# Shaping a minibinder for a phage head closure protein

A phenylalanine sits on a strand of the phage head closure protein from *Clostridium perfringens*, offering its aromatic ring in a site that mixes greasy and charged side chains. This protein is our target, and an 84-residue minibinder meets it with two helices.

Target sequence: MMVNVGELKDKIEIYSIENVTDENTGIDTEKEVLKFTLRAKHQPMNGKEFYQNSSDNIEIFSKFLCRKRDISEKDIVVYNGKKFNIEFIEPIGMDFIKLHATYREV

Starting binder sequence: SEYEKRKRRRIKRQLKRYLRKMKKAKSKEEFRFFENPFLWVLETAYLASKYSPEGEKFLRLYLKFLKKYKKAFAKGKAKFGLSN

A model of the two together, with the target as the first chain:
Amino acid sequence: MMVNVGELKDKIEIYSIENVTDENTGIDTEKEVLKFTLRAKHQPMNGKEFYQNSSDNIEIFSKFLCRKRDISEKDIVVYNGKKFNIEFIEPIGMDFIKLHATYREV
Amino acid sequence: SEYEKRKRRRIKRQLKRYLRKMKKAKSKEEFRFFENPFLWVLETAYLASKYSPEGEKFLRLYLKFLKKYKKAFAKGKAKFGLSN
Repeated sequence: MMVNVGELKDKIEIYSIENVTDENTGIDTEKEVLKFTLRAKHQPMNGKEFYQNSSDNIEIFSKFLCRKRDISEKDIVVYNGKKFNIEFIEPIGMDFIKLHATYREV
Repeated sequence: SEYEKRKRRRIKRQLKRYLRKMKKAKSKEEFRFFENPFLWVLETAYLASKYSPEGEKFLRLYLKFLKKYKKAFAKGKAKFGLSN
């Protein structure tokens, strides 16, 4: 299997979700903490914005090929200001991964 | 685990939804529009079957919907002239 690292031209950020509990109130909050900034190859599902004209609220799927890092399926991918949930982390050889992601509406 | 079980349930729900929309499509374009997300989710089930500690359960989910997909595609080919 072969990865052309010269094609990793996109920039993504990986955030972990950390729970922070206020000891006085016991209220849990979630905080996003930057974990990695990586070069990646972004692979959009359709290659076009066809789904924006649909009334069916289809999920936006993307794949991000990047170097292997300690990333969890619970982490968040940020690409071009859009947050994606990680559905699966596919091993690509020994040194790379492909993140299967869905756009996450805020 | 409960995490893996919830993941399988979410994947199953997505597969059912996109497959239903493919079956109800009125045009080649609409069929392909819903086929794309269906196939991406189906791939996720396949990959989970290889790497999950509960892989056998994901494999059964994958095979079930692969069979349903083949039937839907055959009907779409007949209706819209789909090509591989």

All structures and binding effects here are inferred by computation, not observed in experiments.

The binder's first helix supplies mostly polar contacts, including salt bridges to the target's Asp56, Glu59, Glu73 and Glu87. Its second helix covers that phenylalanine, Phe61, along with the target's Met45, Phe50, Tyr51, Ile58 and Phe88. Each design makes one change to the current lead, the best binder so far.

## 1. Tryptophan 40 to asparagine

Should the binder carry tryptophan 40 to asparagine, its affinity is predicted to fall. The tryptophan, on the second helix, lies across the target's Met45, Phe61, Ser62 and Lys63. With the small, polar asparagine, the binder cannot be placed reliably, suggesting that the starting design leans on this broad ring. The starting design remains the current lead.

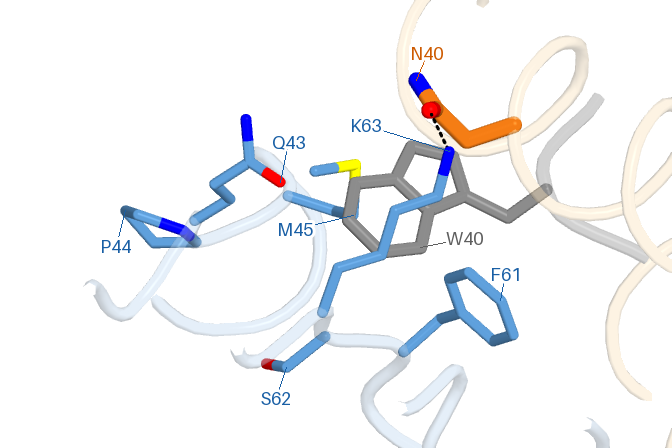
Tryptophan 40 to asparagine, with the old side chain in gray, the new one in orange, and target residues including Met45, Phe61 and Lys63 in blue. The close-ups each come from a single predicted structure, whose polar contacts are dashed; a bond that most other predictions lack is treated as absent in the text.

## 2. Phenylalanine 33 to tryptophan

Following the change of phenylalanine 33 to tryptophan, the binder is expected to hold the target about as tightly as the current lead does. This second-helix phenylalanine rests against the target's Phe50, Tyr51 and Ile58. Tryptophan keeps Ile58 and trades the aromatic partners for target Glu49, while binder Glu29 leaves Phe50. The larger ring seems to rearrange contacts without net benefit, so phenylalanine stays.

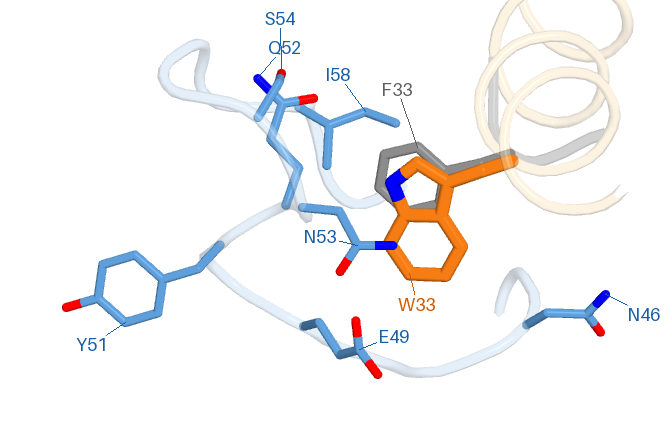
Phenylalanine 33 to tryptophan, near the target's Glu49, Tyr51 and Ile58.

## 3. Proline 37 to isoleucine

This design changes proline 37 to isoleucine, and is predicted to bind far more strongly than the current lead. Proline touches the target's Ile58 and Phe61, whereas isoleucine spans its Met45 and Phe61. Binder Arg10 also gains a salt bridge to target Glu59, although binder Arg17 now approaches the similarly charged target Arg104.

Proline lacks the backbone hydrogen that helical hydrogen bonding uses, so isoleucine may both steady the second helix and fit the hydrophobic patch better. The change is carried forward.

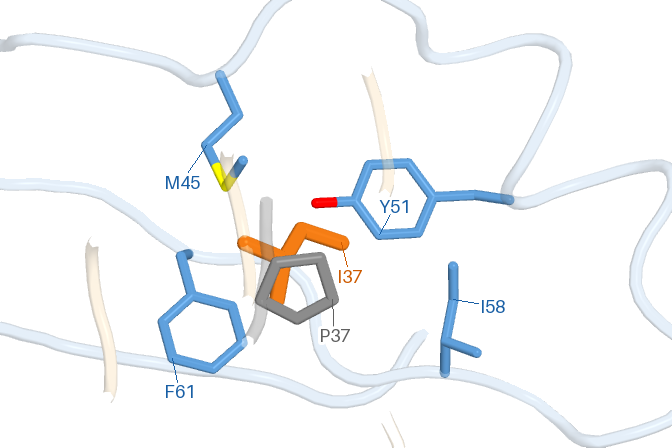
Proline 37 to isoleucine, with the target's Met45, Tyr51, Ile58 and Phe61.

## 4. Tryptophan 40 to asparagine

For the tryptophan 40 to asparagine variant, now alongside binder Ile37, we'd expect much weaker binding than the current lead's. The ring here covers the target's Gln43 as well as Met45, Phe61, Ser62 and Lys63. Without it, no dependable arrangement of the complex emerges. Ile37 apparently cannot compensate, and tryptophan is retained.

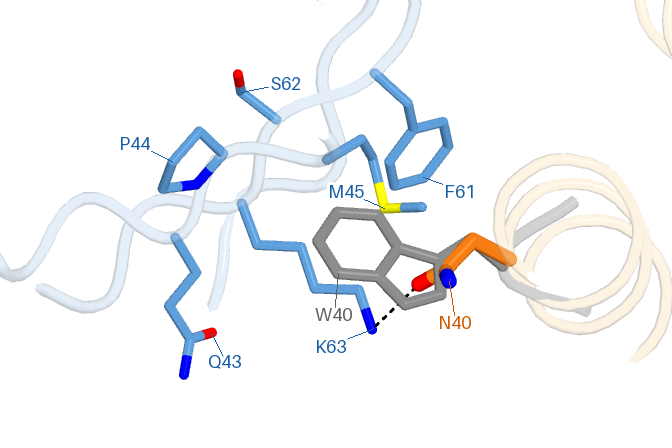
Tryptophan 40 to asparagine, beside the target's Gln43, Met45, Phe61 and Lys63.

## 5. Glutamate 43 to histidine

Should the binder carry glutamate 43 to histidine, its computed affinity drops sharply. From the second helix, the glutamate forms a salt bridge with target Lys63, despite lying near the negative target Glu90. Mostly neutral histidine leaves the binder's placement uncertain. The salt bridge plausibly matters more than the nearby repulsion, and the change is discarded.

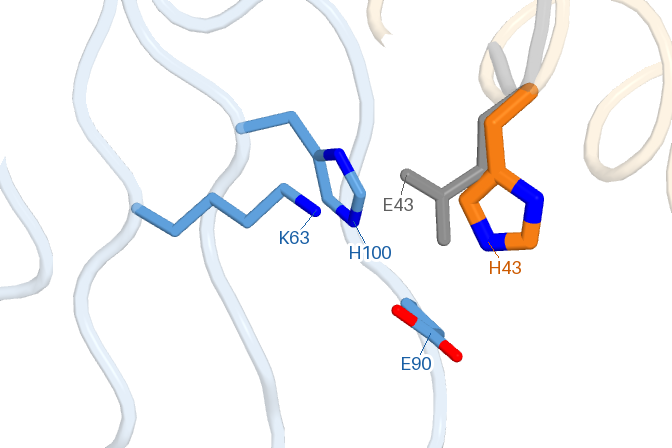
Glutamate 43 to histidine, laid onto the earlier design's pose beside the target's Lys63, Glu90 and His100.

## 6. Glutamate 30 to tyrosine

Following the change of glutamate 30 to tyrosine, the binder is predicted to bind far less tightly. This second-helix glutamate leans against target Phe50. An aromatic partner for that ring sounds attractive, yet the variant finds no convincing position on the target. The contact alone doesn't explain so large a loss. Glutamate stays.

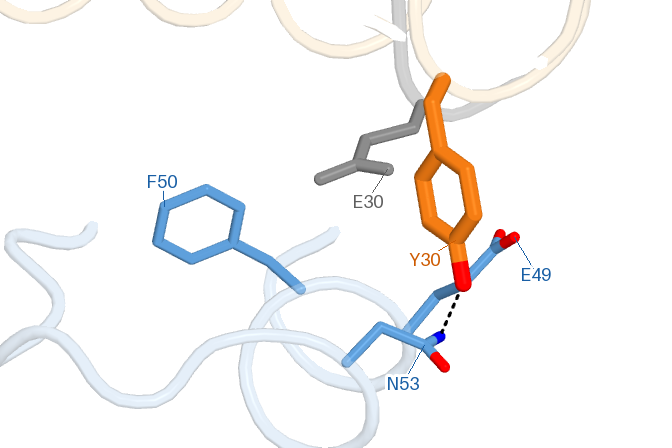
Glutamate 30 to tyrosine, near the target's Glu49, Phe50 and Asn53.

## 7. Valine 41 to alanine

Here the change is valine 41 to alanine, and modelled binding is stronger than the current lead's. Valine presses on target Phe61 from the second helix, while alanine only grazes it. Meanwhile, binder Phe33 gains contact with target Met45.

Alanine favors helices more than branched valine does, and its small size may let neighboring side chains settle against the target. The current lead now carries Ile37 and Ala41.

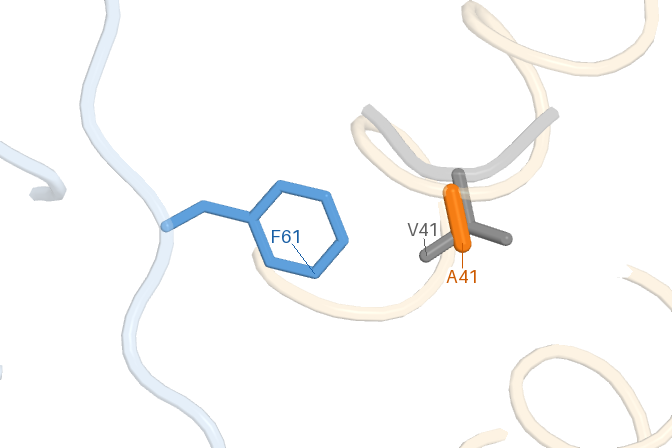
Valine 41 to alanine, beside the target's Phe61.

## 8. Phenylalanine 33 to tryptophan

For the phenylalanine 33 to tryptophan variant of this lead, we'd expect weaker binding. Phenylalanine now nestles among the target's Met45, Gly47, Lys48, Phe50, Tyr51 and Ile58. Tryptophan loses Gly47 and Ile58, and binder Arg17 loses its salt bridge to target Glu59. The swap was neutral in design 2, so the surroundings may have become too snug for extra bulk. It is not kept.

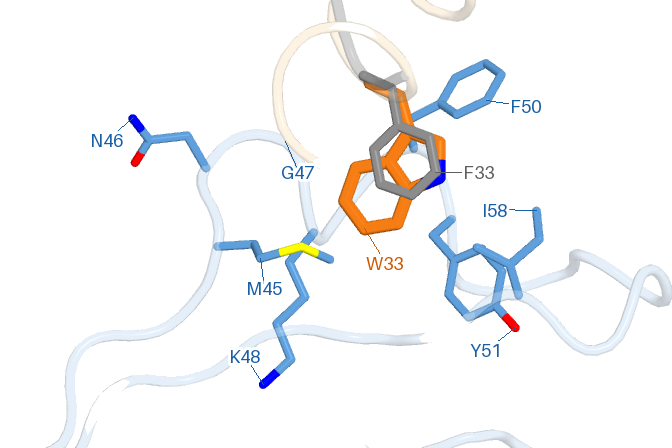
Phenylalanine 33 to tryptophan, among the target's Met45, Gly47, Lys48, Phe50, Tyr51 and Ile58.

## 9. Lysine 21 to tryptophan

Should the binder carry lysine 21 to tryptophan, its predicted affinity falls steeply. This first-helix lysine pairs its charge with target Asp56 and rests against target Ile58. Tryptophan makes no consistent contact, and binder Tyr18 and Phe33 also lose Ile58. Lysine may help seat this whole region, and it remains in place.

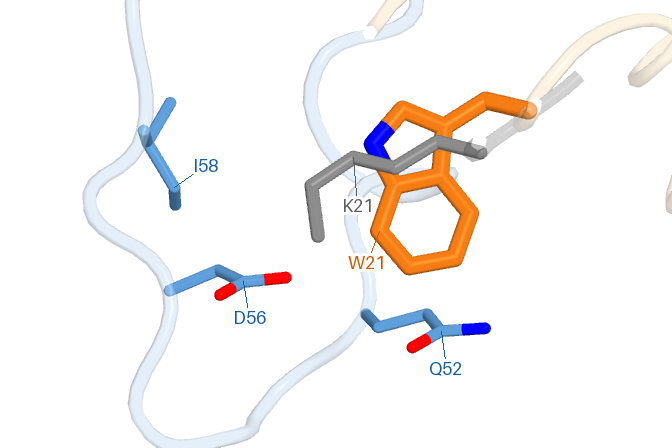
Lysine 21 to tryptophan, near the target's Gln52, Asp56 and Ile58.

## 10. Glutamate 30 to valine

Following the change of glutamate 30 to valine, we expect much looser binding. In the current lead, the glutamate touches the target's Phe50 and Tyr51 and hydrogen-bonds to the latter. Short, nonpolar valine cannot make that bond, and no trustworthy docking results. Since tyrosine also fared badly, the position seems to prefer a flexible, charged side chain. The lead is unchanged.

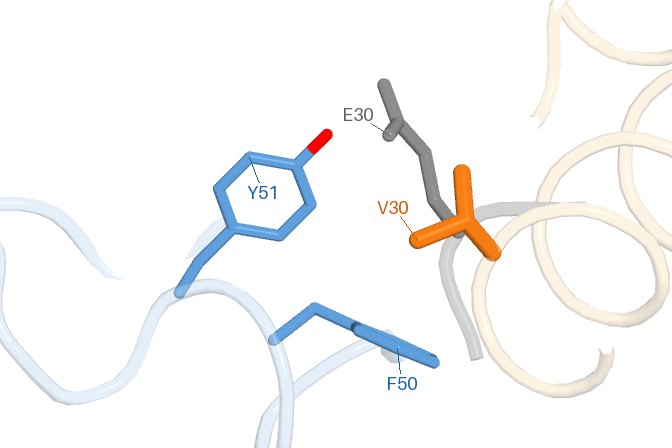
Glutamate 30 to valine, beside the target's Phe50 and Tyr51.

## 11. Lysine 21 to asparagine

This design takes lysine 21 to asparagine, and is computed to bind far more weakly than the current lead. Asparagine merely brushes the target's Asp56 and Ile58, with no salt bridge. Binder Arg17 and Asn36 lose hydrogen bonds to the target backbone, though binder Tyr18 gains contact with target Phe61. Together with design 9, this suggests that lysine's combination of reach and charge matters, and lysine stays.

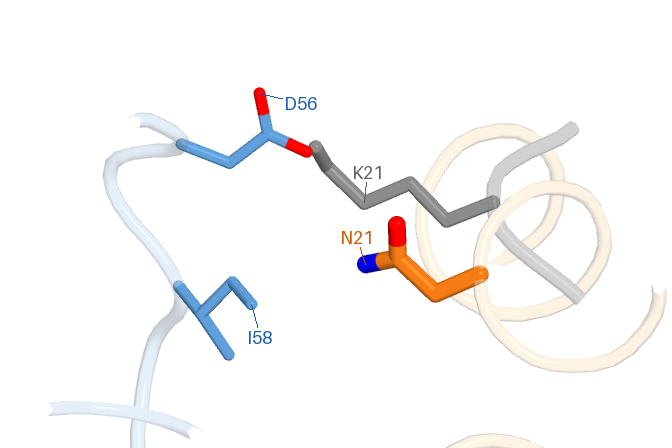
Lysine 21 to asparagine, with the target's Asp56 and Ile58.

## 12. Isoleucine 37 to leucine

For the isoleucine 37 to leucine variant, we'd expect binding to be weaker than the current lead's. Leucine keeps target Met45 but loses target Phe61, and the salt bridge from binder Arg17 to target Glu59 disappears. These side chains are the same size, so the position of the branch probably decides the fit. Isoleucine is retained.

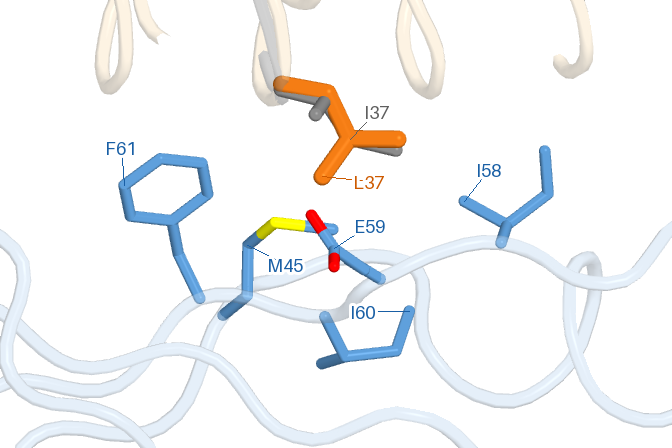
Isoleucine 37 to leucine, near the target's Met45, Glu59 and Phe61.

## 13. Tryptophan 40 to asparagine

Should the binder carry tryptophan 40 to asparagine alongside Ile37 and Ala41, its affinity is predicted to rise. Of the ring's target partners, Gln43, Met45, Phe61, Ser62 and Lys63, asparagine keeps only Phe61. Elsewhere, however, binder Phe33 reaches target Ile60, binder Asn36 meets target Met45, and binder Thr44 meets target Phe88.

This binder differs from design 4 only in having alanine at position 41, so that neighbor reverses the predicted effect. Perhaps shrinking both side chains lets the helix seat in a way that shrinking only one does not. Asn40 joins the current lead.

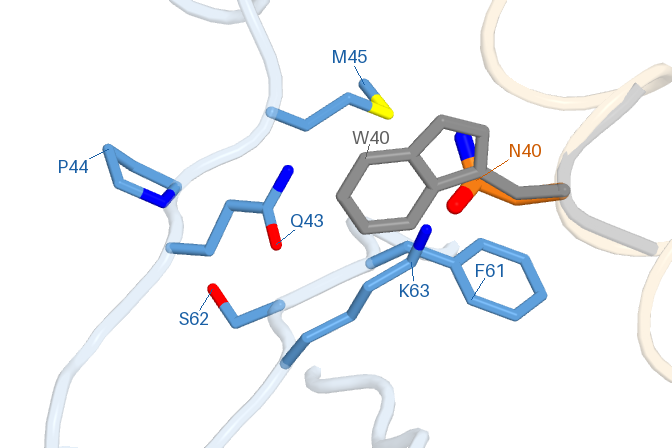
Tryptophan 40 to asparagine, with the target's Gln43, Met45, Phe61, Ser62 and Lys63.

## 14. Isoleucine 37 to methionine

Following the change of isoleucine 37 to methionine, the binder is expected to bind less tightly. Methionine keeps target Phe61 but exchanges target Met45 for Ile60. Despite new contacts along the first helix, binder Arg17 again loses its salt bridge to target Glu59. As with leucine, failing to span Met45 and Phe61 may be the cost. The change is dropped.

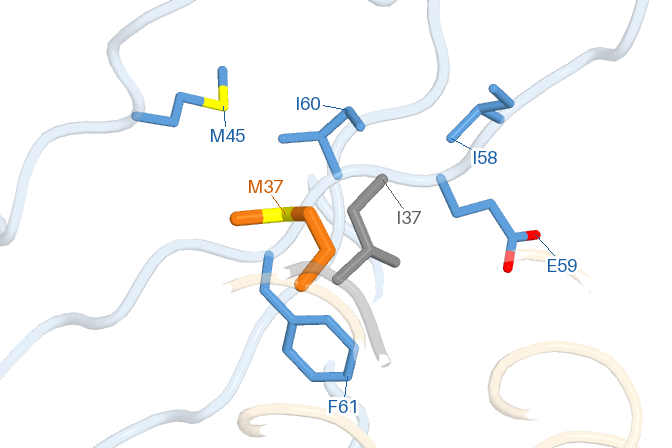
Isoleucine 37 to methionine, beside the target's Met45, Ile60 and Phe61.

## 15. Asparagine 36 to tryptophan

Here the change is asparagine 36 to tryptophan, and predicted binding is weaker than the current lead's. This second-helix asparagine touches target Met45 and hydrogen-bonds to the backbone of target Asn46. Tryptophan keeps Met45 and adds target Phe61 but forfeits the bond, while binder Thr44 and Ala48 lose target Phe88. Its bulk may disturb the helix's seating, and asparagine stays.

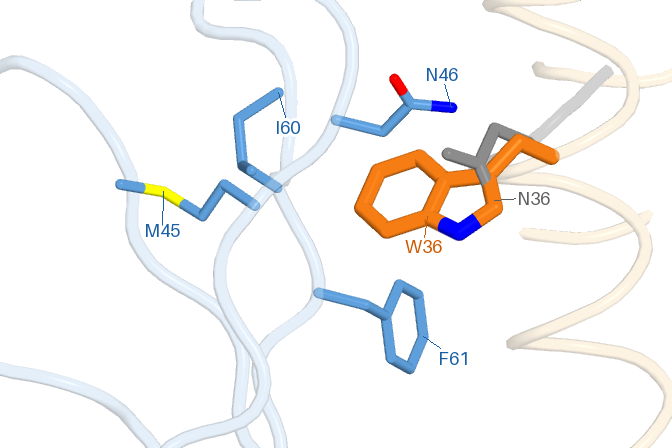
Asparagine 36 to tryptophan, near the target's Met45, Asn46, Ile60 and Phe61.

## 16. Phenylalanine 33 to methionine

For the phenylalanine 33 to methionine variant, we'd expect far weaker binding than the current lead's. The ring contacts the target's Met45, Gly47, Lys48, Tyr51, Ile58 and Ile60. Methionine holds none of them steadily, and binder Lys21 loses Ile58 too. Hydrophobicity alone seems insufficient where a flat, rigid ring fits. Phenylalanine is kept.

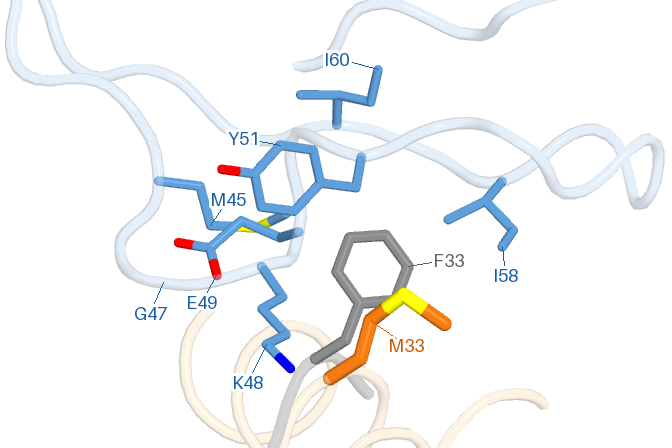
Phenylalanine 33 to methionine, among the target's Met45, Gly47, Lys48, Tyr51, Ile58 and Ile60.

## 17. Glutamine 14 to asparagine

Should the binder carry glutamine 14 to asparagine, its modelled affinity falls greatly. From the first helix, glutamine hydrogen-bonds to the target's Glu59 and Glu87. Asparagine has the same amide on a chain one carbon shorter, probably too short to link them, and the complex has no reliable geometry. The current lead stands.

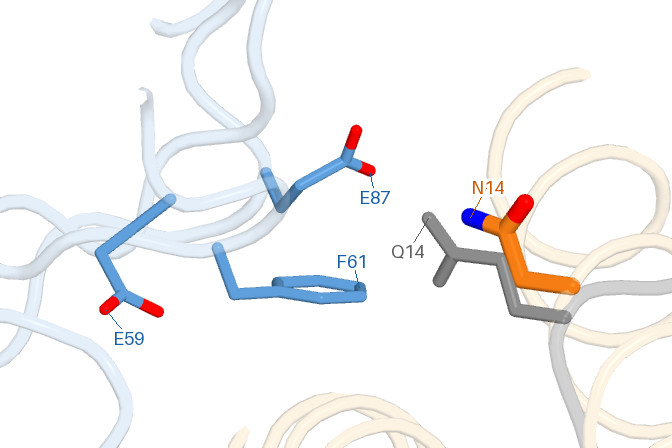
Glutamine 14 to asparagine, with the target's Glu59, Phe61 and Glu87.

## The resulting binder

The best overall is design 13, which combines proline 37 to isoleucine, valine 41 to alanine and tryptophan 40 to asparagine. It is predicted to bind far better than the starting design, and its interface is modelled with confidence.

Final binder sequence: SEYEKRKRRRIKRQLKRYLRKMKKAKSKEEFRFFENIFLNALETAYLASKYSPEGEKFLRLYLKFLKKYKKAFAKGKAKFGLSN

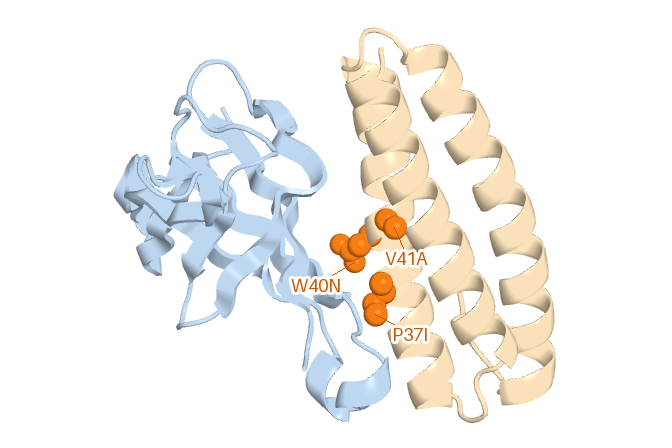
The whole final complex, with the target in pale blue, the binder in pale orange, and side chains that differ from the start as orange spheres.

## What this target wants

On the binder's second helix, the predictions favor closely fitted hydrophobic side chains: phenylalanine at 33, against the target's Met45, Tyr51, Ile58 and Ile60, and isoleucine at 37, spanning its Met45 and Phe61. They prefer a small alanine at binder position 41, and asparagine at 40 only once that alanine is present.

Around this core, they favor polar side chains with suitable reach. Binder Gln14 links the target's Glu59 and Glu87, and binder Lys21 lies along target Ile58, also pairing with target Asp56 in earlier leads. The binder's Glu30, Asn36 and Glu43 meet the target's Tyr51, Asn46 backbone and Lys63, respectively.

The predictions discourage proline, leucine or methionine at binder position 37, methionine at 33, a shorter amide at 14, and the tested replacements of charged residues at 21, 30 and 43. Introducing larger aromatic rings at 21, 30, 33 or 36 brings no predicted gain and usually a loss.